Engineer: The target is a response regulator transcription factor from an unclassified Mesorhizobium, possibly just one domain of it.

Target sequence: MGRIQGRLRHPTVCSDREIECLKWYARGEKVKRTAEILSLSPRTVRFHLDLARAKLGAKSLAHAVAIAAERGLFFQRLF

Starting minibinder: SDEAAERLKSIIKTNLKALEDAGDDDDTTRRAKRALRRILEALESTSPSTIRSRRERVRSGGASKPESPRDRAIEEAIYLLLN

This is the structural model for those sequences.
Amino acid sequence: MGRIQGRLRHPTVCSDREIECLKWYARGEKVKRTAEILSLSPRTVRFHLDLARAKLGAKSLAHAVAIAAERGLFFQRLF
Amino acid sequence: SDEAAERLKSIIKTNLKALEDAGDDDDTTRRAKRALRRILEALESTSPSTIRSRRERVRSGGASKPESPRDRAIEEAIYLLLN
């Protein structure tokens, strides 16, 4: 299903919070644990992960991690 | 010990395995796998002491523009470990 991953919906840059959630996912942390670490609800973490995935044009979170790493988004602290 | 270097490799391997397990064979997935493999290869060909030194430099705010694609791959992986 490509409609949720449509390019027209999210052509913009990921927010700092979205990248942070994706970083914890890349480390192997589950949503509930990421929520505890970041002092967010699990629903909010899932929302940030879904938005990051969509903005990156990824089919899955693992795909999103690879795209983010390729684009250097994990080391762009102030960019 | 070399715990940091092994943890970086484990993170990359886990994400590569997730892409492999999904079984997709489109261009976007193939490119994603190649990106992670490049990072893993750079980590595997770099001494643990070099990885520790670069991680410490990044943590202290002394990171600078990577001079080569291999250095860039290592630094990208290191940022996955920073809080």

Analyst: All structures and outcomes here are computed predictions, not measurements.

Engineer: The first mutant changes binder glutamate 76, leucine 80 and leucine 82 to isoleucine. Glu76 lies against target Gly72 and Phe75, Leu80 meets target Phe74 and Arg27, and Leu82 has no steady partner.

Analyst: Predicted affinity is far lower, with no reliable pose. Branched isoleucine may fit the binder's fourth helix poorly, but no single edit can be blamed.

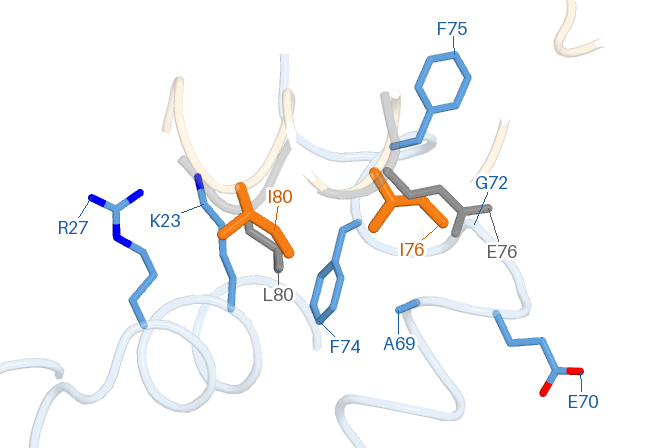
Leucine 80 and glutamate 76 to isoleucine near target Arg27, Phe74 and Phe75, with old side chains gray, new ones orange and target residues blue. Only one of the repeated predictions is pictured each time, with dashes for its possible hydrogen bonds; the text counts only contacts that most of the models share.

Engineer: What about glutamate 76 to methionine alone, beside target Gly72 and Phe75?

Analyst: The modelled interaction gets much weaker, and placement becomes uncertain. Despite the neighboring aromatic ring, this position may prefer some polarity.

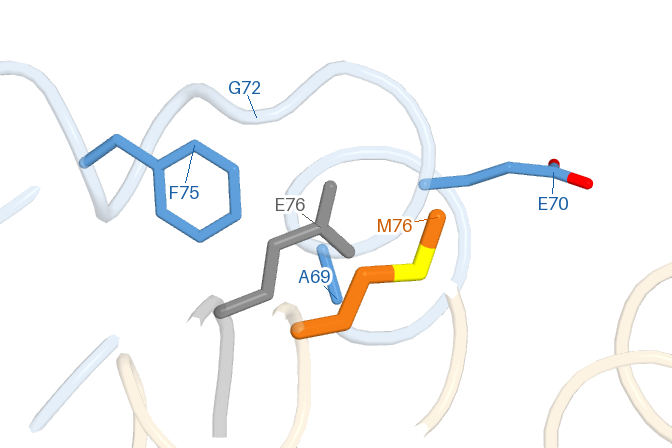
Glutamate 76 to methionine, near target Gly72 and Phe75.

Engineer: And alanine 22 to glutamate? This first-helix alanine has no steady target contact.

Analyst: That is predicted to be advantageous and becomes the current lead. Glu22 hydrogen-bonds to target Ser60 and His63, probably supplying an anchor alanine cannot. The pose shifts, and binder Thr29 also bonds to that histidine.

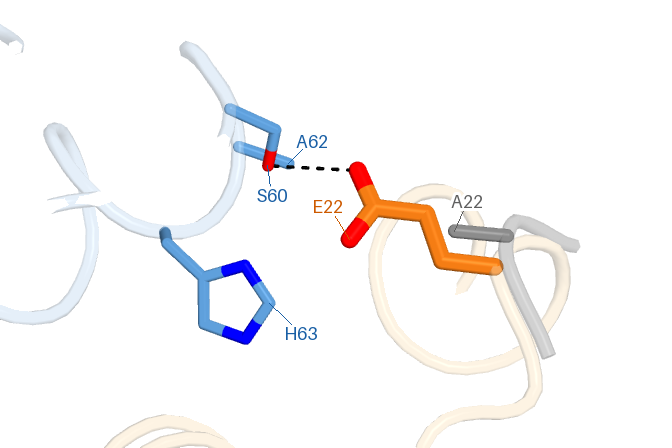
Alanine 22 to glutamate, near target Ser60 and His63.

Engineer: Next are glutamate 22 to lysine, at that Ser60 and His63 site, and leucine 80 to methionine, against target Phe74.

Analyst: The pair is inferior by the score. Met80 keeps leucine's contacts, while Lys22 only grazes the serine and binder Thr29 leaves the histidine. Lost hydrogen bonds are the likelier cause.

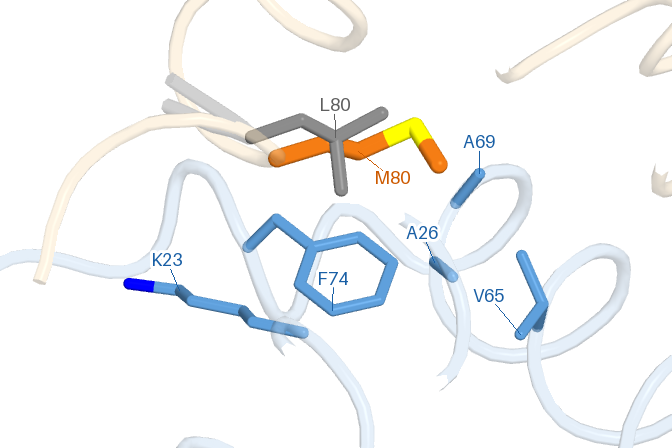
Leucine 80 to methionine, near target Lys23 and Phe74.

Engineer: How about lysine 65 to methionine with leucine 82 to lysine? Both are loop residues: Lys65 brushes target Phe79, and Leu82 has a backbone hydrogen bond to target Lys23.

Analyst: Predicted affinity is higher, so both are carried forward. Met65 settles against target Phe75, while Lys82 keeps the backbone bond and reaches target Leu78. Either addition to the nonpolar packing could be responsible.

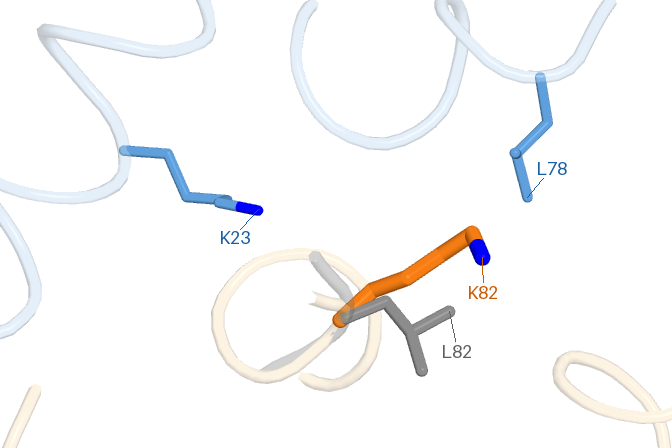
Leucine 82 to lysine, near target Lys23 and Leu78.

Engineer: Then leucine 81 to alanine, where the fourth helix makes a backbone hydrogen bond to target Arg27?

Analyst: The modelled interaction gets stronger, and this becomes the current lead. The bond persists, and binder Asn15 now touches target Ala26. Leucine's bulk appears unnecessary, though the contacts don't fully explain the gain.

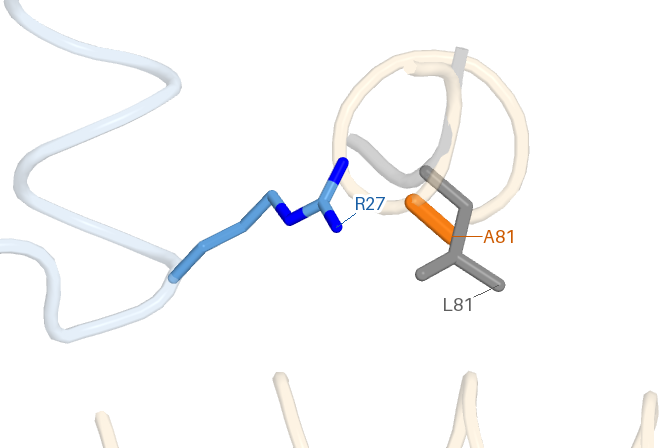
Leucine 81 to alanine, beside target Arg27.

Engineer: Take threonine 29 and serine 64, both to leucine. Thr29, in the second helix, hydrogen-bonds to target His63, and Ser64 skims target Phe79.

Analyst: That is predicted to be very damaging. Leu29 touches the histidine without bonding, binder Glu22 loses its bond there too, and Leu64 finds no steady partner. Disruption of this polar cluster is a plausible cause.

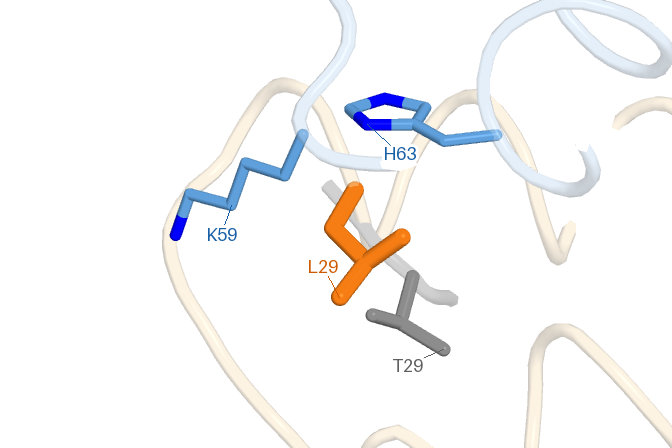
Threonine 29 to leucine, near target Lys59 and His63.

Engineer: What of alanine 35 to phenylalanine, where the second helix rests on target Glu70?

Analyst: Predicted affinity is much lower. The ring adds contact with target Ala69, but binder Glu22 and Thr29 both lose their bonds to target His63. The extra bulk probably nudges the helices out of position.

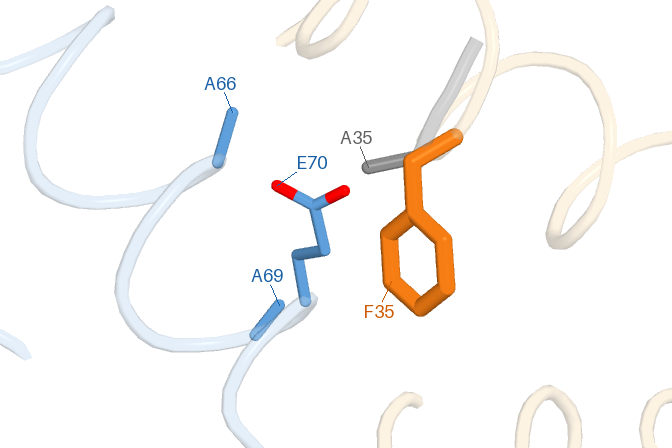
Alanine 35 to phenylalanine, near target Ala66, Ala69 and Glu70.

Engineer: Now aspartate 24 to glutamate, alanine 32 to leucine and glutamate 75 to leucine. On the target, Asp24 forms a salt bridge with Lys59, Ala32 grazes His63 and Ala66, and Glu75 meets Phe75 and Leu78.

Analyst: This mutant is far inferior by the score and has no dependable pose. Leu32 might crowd the interface, or Glu24 misplace its charge; the effects can't be separated.

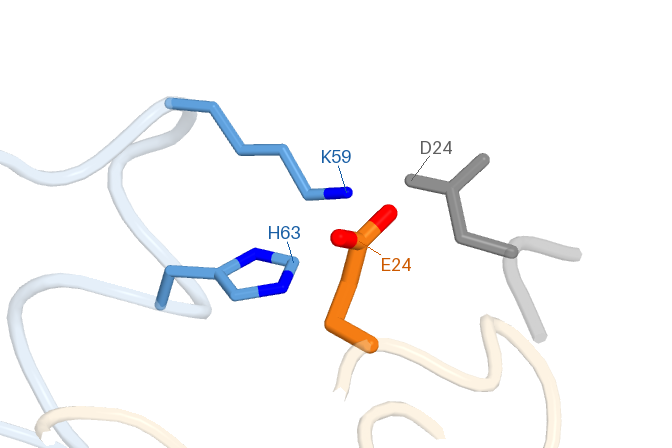
Aspartate 24 to glutamate, overlaid on the earlier pose near target Lys59 and His63.

Engineer: Consider glutamate 22 to methionine, aspartate 24 to serine and glutamate 76 to aspartate. Their target partners are, respectively, Ser60 and His63, Lys59, and a patch including the Phe74 and Phe75 backbone.

Analyst: The modelled interaction gets far weaker, leaving the pose unresolved. Removing both acids near target Lys59 and His63 could explain it, so Asp76 can't be judged separately.

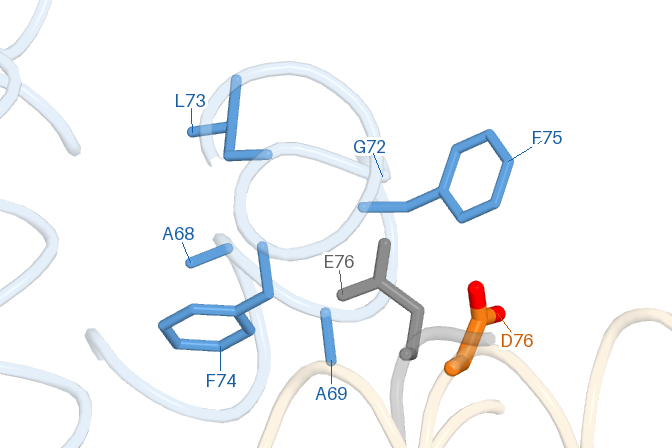
Glutamate 76 to aspartate, near target Ala69, Phe74 and Phe75.

Engineer: And glutamate 76 to phenylalanine, at that same patch, with lysine 82 to glutamate? Lys82 has backbone bonds to target Lys23 and Arg27.

Analyst: Together they are predicted to be highly damaging. Phe76 touches target Ala69 and Phe74 without hydrogen bonding, and Glu82 retains only the Lys23 bond. Ring bulk or the charge reversal may be at fault.

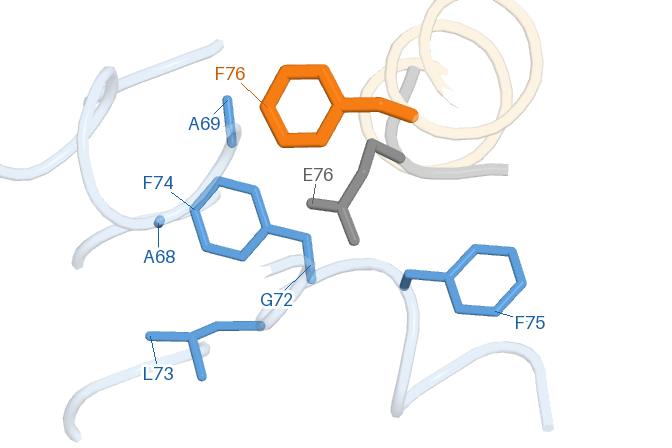
Glutamate 76 to phenylalanine, near target Ala69, Phe74 and Phe75.

Engineer: What does arginine 7 to glutamate do? In the first helix, Arg7 sits near another positive charge, target Arg27.

Analyst: Predicted affinity is lower. Glu7 makes no steady contact, so no salt bridge replaces the apparent repulsion. The contacts don't explain the loss.

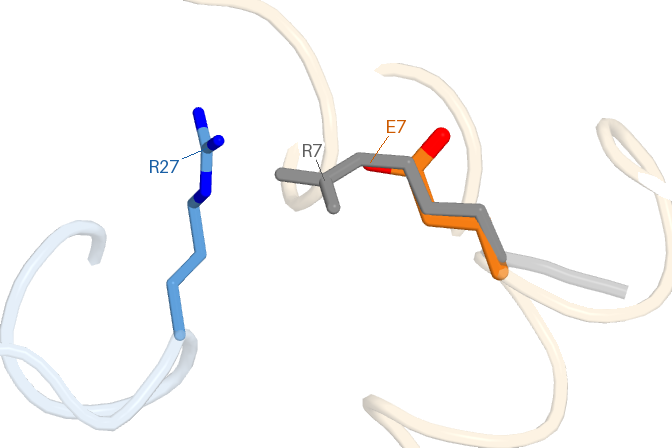
Arginine 7 to glutamate, near target Arg27.

Engineer: And arginine 72 to glutamate, where the fourth helix leans on target Phe75?

Analyst: It is much inferior by the score, with no trustworthy placement. Arginine's long, positive side chain probably suits an aromatic ring better than a short acid does.

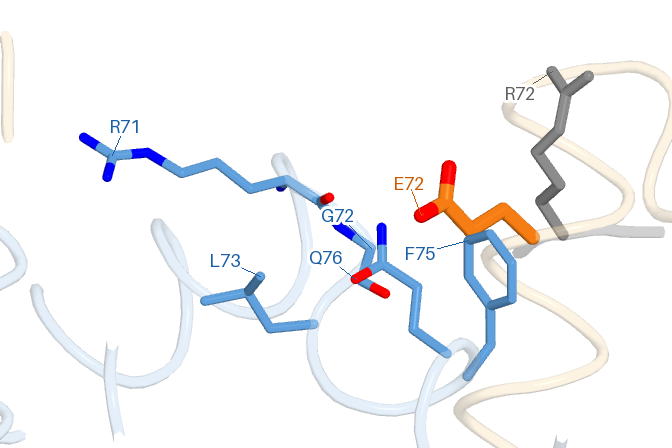
Arginine 72 to glutamate, overlaid on the earlier pose near target Phe75.

Engineer: Next come alanine 18 to proline and valine 58 to serine. Ala18 lightly touches target Ala62, and third-helix Val58 contacts target Leu78.

Analyst: Predicted affinity is far lower, and no clear pose emerges. Proline could distort the first helix, and serine gives up nonpolar surface; either might suffice.

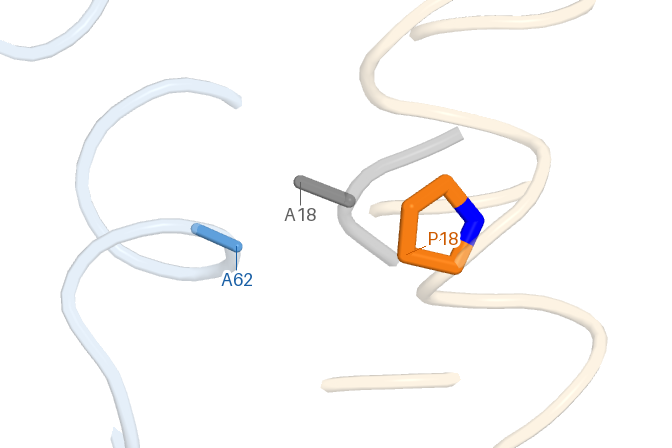
Alanine 18 to proline, overlaid on the earlier pose near target Ala62.

Engineer: How about asparagine 15 to aspartate, methionine 65 to lysine and glutamate 76 to leucine? Asn15 bonds to target Ala26's backbone, Met65 contacts target Phe75 and Phe79, and Glu76 bonds to the backbone of target Phe74 and Phe75.

Analyst: The modelled interaction gets much weaker, without a credible pose. Aspartate lacks asparagine's hydrogen-bond donor, lysine puts charge on a greasy patch, and leucine is nonpolar. Any could contribute.

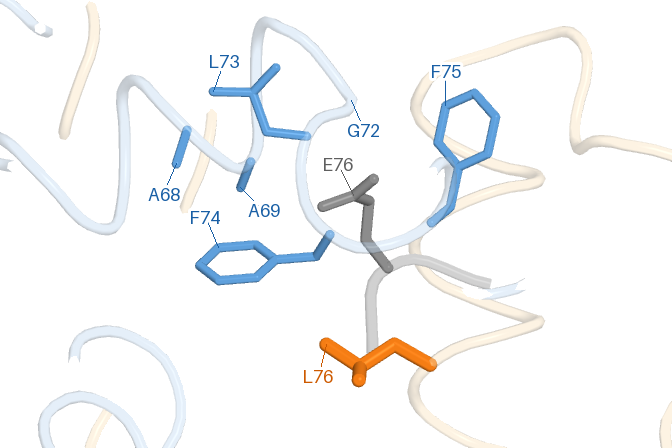
Glutamate 76 to leucine, overlaid on the earlier pose near target Phe74 and Phe75.

Engineer: Now threonine 29 to serine, glutamate 75 to alanine and glutamate 76 to threonine. On the target, Thr29 bonds to His63, Glu75 meets Phe75 and Leu78, and Glu76 bonds to the Phe74 and Phe75 backbone.

Analyst: The combination is superior by the score and becomes the current lead. Ser29 bonds to target Lys59 as well as His63, Ala75 stays against target Phe75, and Thr76 meets target Ala69 and Phe74. Glu76's hydrogen bonds therefore seem dispensable. The added serine bond or reduced charge near the rings may help, but neither is isolated.

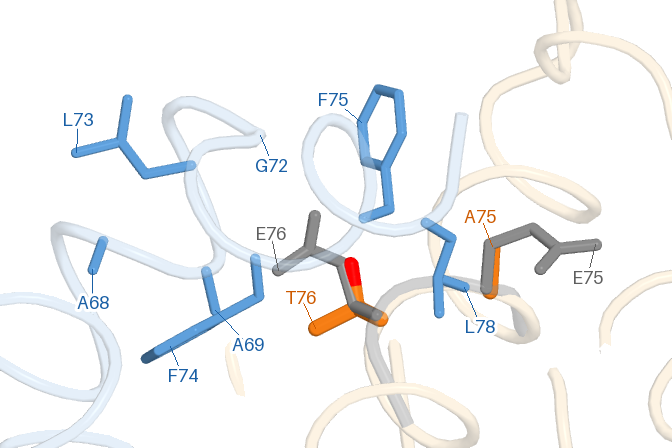
Glutamate 76 to threonine and glutamate 75 to alanine, near target Ala69, Phe74, Phe75 and Leu78.

Engineer: Then threonine 76 to tryptophan, against target Ala69 and Phe74?

Analyst: That is predicted to be severely damaging. Trp76 keeps those partners, but binder Ser29 loses its bond to target Lys59, and binder Arg31 its salt bridge to target Glu70. The large ring probably displaces the second helix.

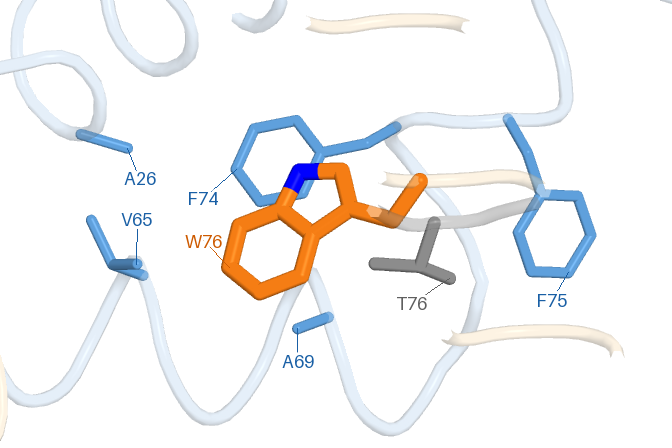
Threonine 76 to tryptophan, near target Ala69 and Phe74.

Engineer: What about leucine 80 to serine? Leu80 nestles against target Lys23 and Phe74, with a backbone bond to target Arg27.

Analyst: Predicted affinity is much lower, and the pose is indeterminate. Serine is probably too small and polar for a space that methionine could still fill.

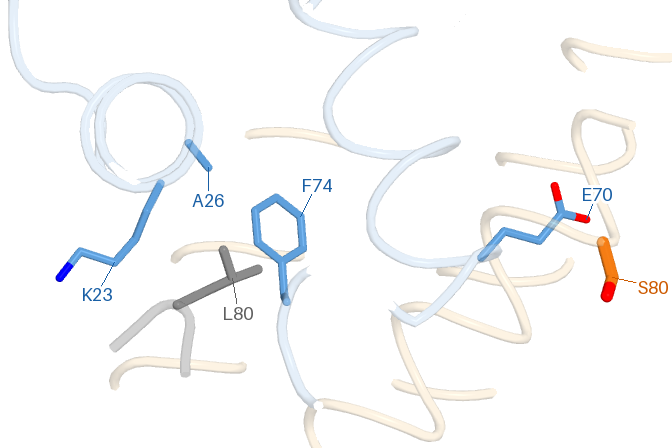
Leucine 80 to serine, overlaid on the earlier pose near target Lys23 and Phe74.

Engineer: And valine 58 to alanine, serine 64 to lysine and serine 68 to threonine? Val58 contacts target Leu78, Ser64 brushes target Phe79, and Ser68 has no steady partner.

Analyst: The modelled interaction gets far weaker, with no reliable placement. Both mutants that shrink Val58 fare badly, as do both that enlarge Ser64, but none isolates the cause.

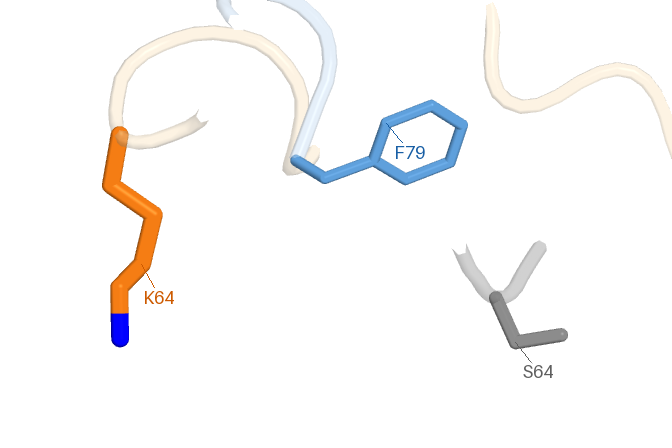
Serine 64 to lysine, overlaid on the earlier pose near target Phe79.

Engineer: Which design is best overall?

Analyst: The one carrying Glu22, Ser29, Met65, Ala75, Thr76, Ala81 and Lys82. Its predicted affinity is far higher than the starting design's, and its modelled interface is confident.

Final sequence: SDEAAERLKSIIKTNLKALEDEGDDDDTSRRAKRALRRILEALESTSPSTIRSRRERVRSGGASMPESPRDRAIATAIYLAKN

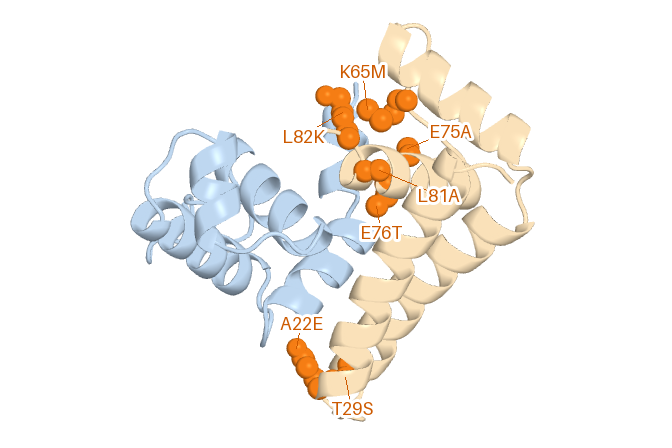
The final complex, with the target pale blue, the binder pale orange and side chains that differ from the start as orange spheres.

Engineer: So what does this target want from a binder?

Analyst: The predictions favor acids and a small hydroxyl, binder Glu22, Asp24, Asp26 and Ser29, facing target Lys59, Ser60 and His63, plus binder Arg31 paired with target Glu70. Around target Phe74, Phe75, Leu78 and Phe79, they favor nonpolar packing from binder Val58, Met65, Tyr79 and Leu80, supported by Arg72. Binder residues 80 to 82 make backbone bonds to target Arg27, and alanine suffices at 81.

They also favor keeping binder position 35 small and 76 compact and polar, though threonine there appears only alongside other edits. They argue against bulky rings at either position, a small polar residue at 80, glutamate at 7 or 72, and edits that strip the hydrogen bonds around target His63.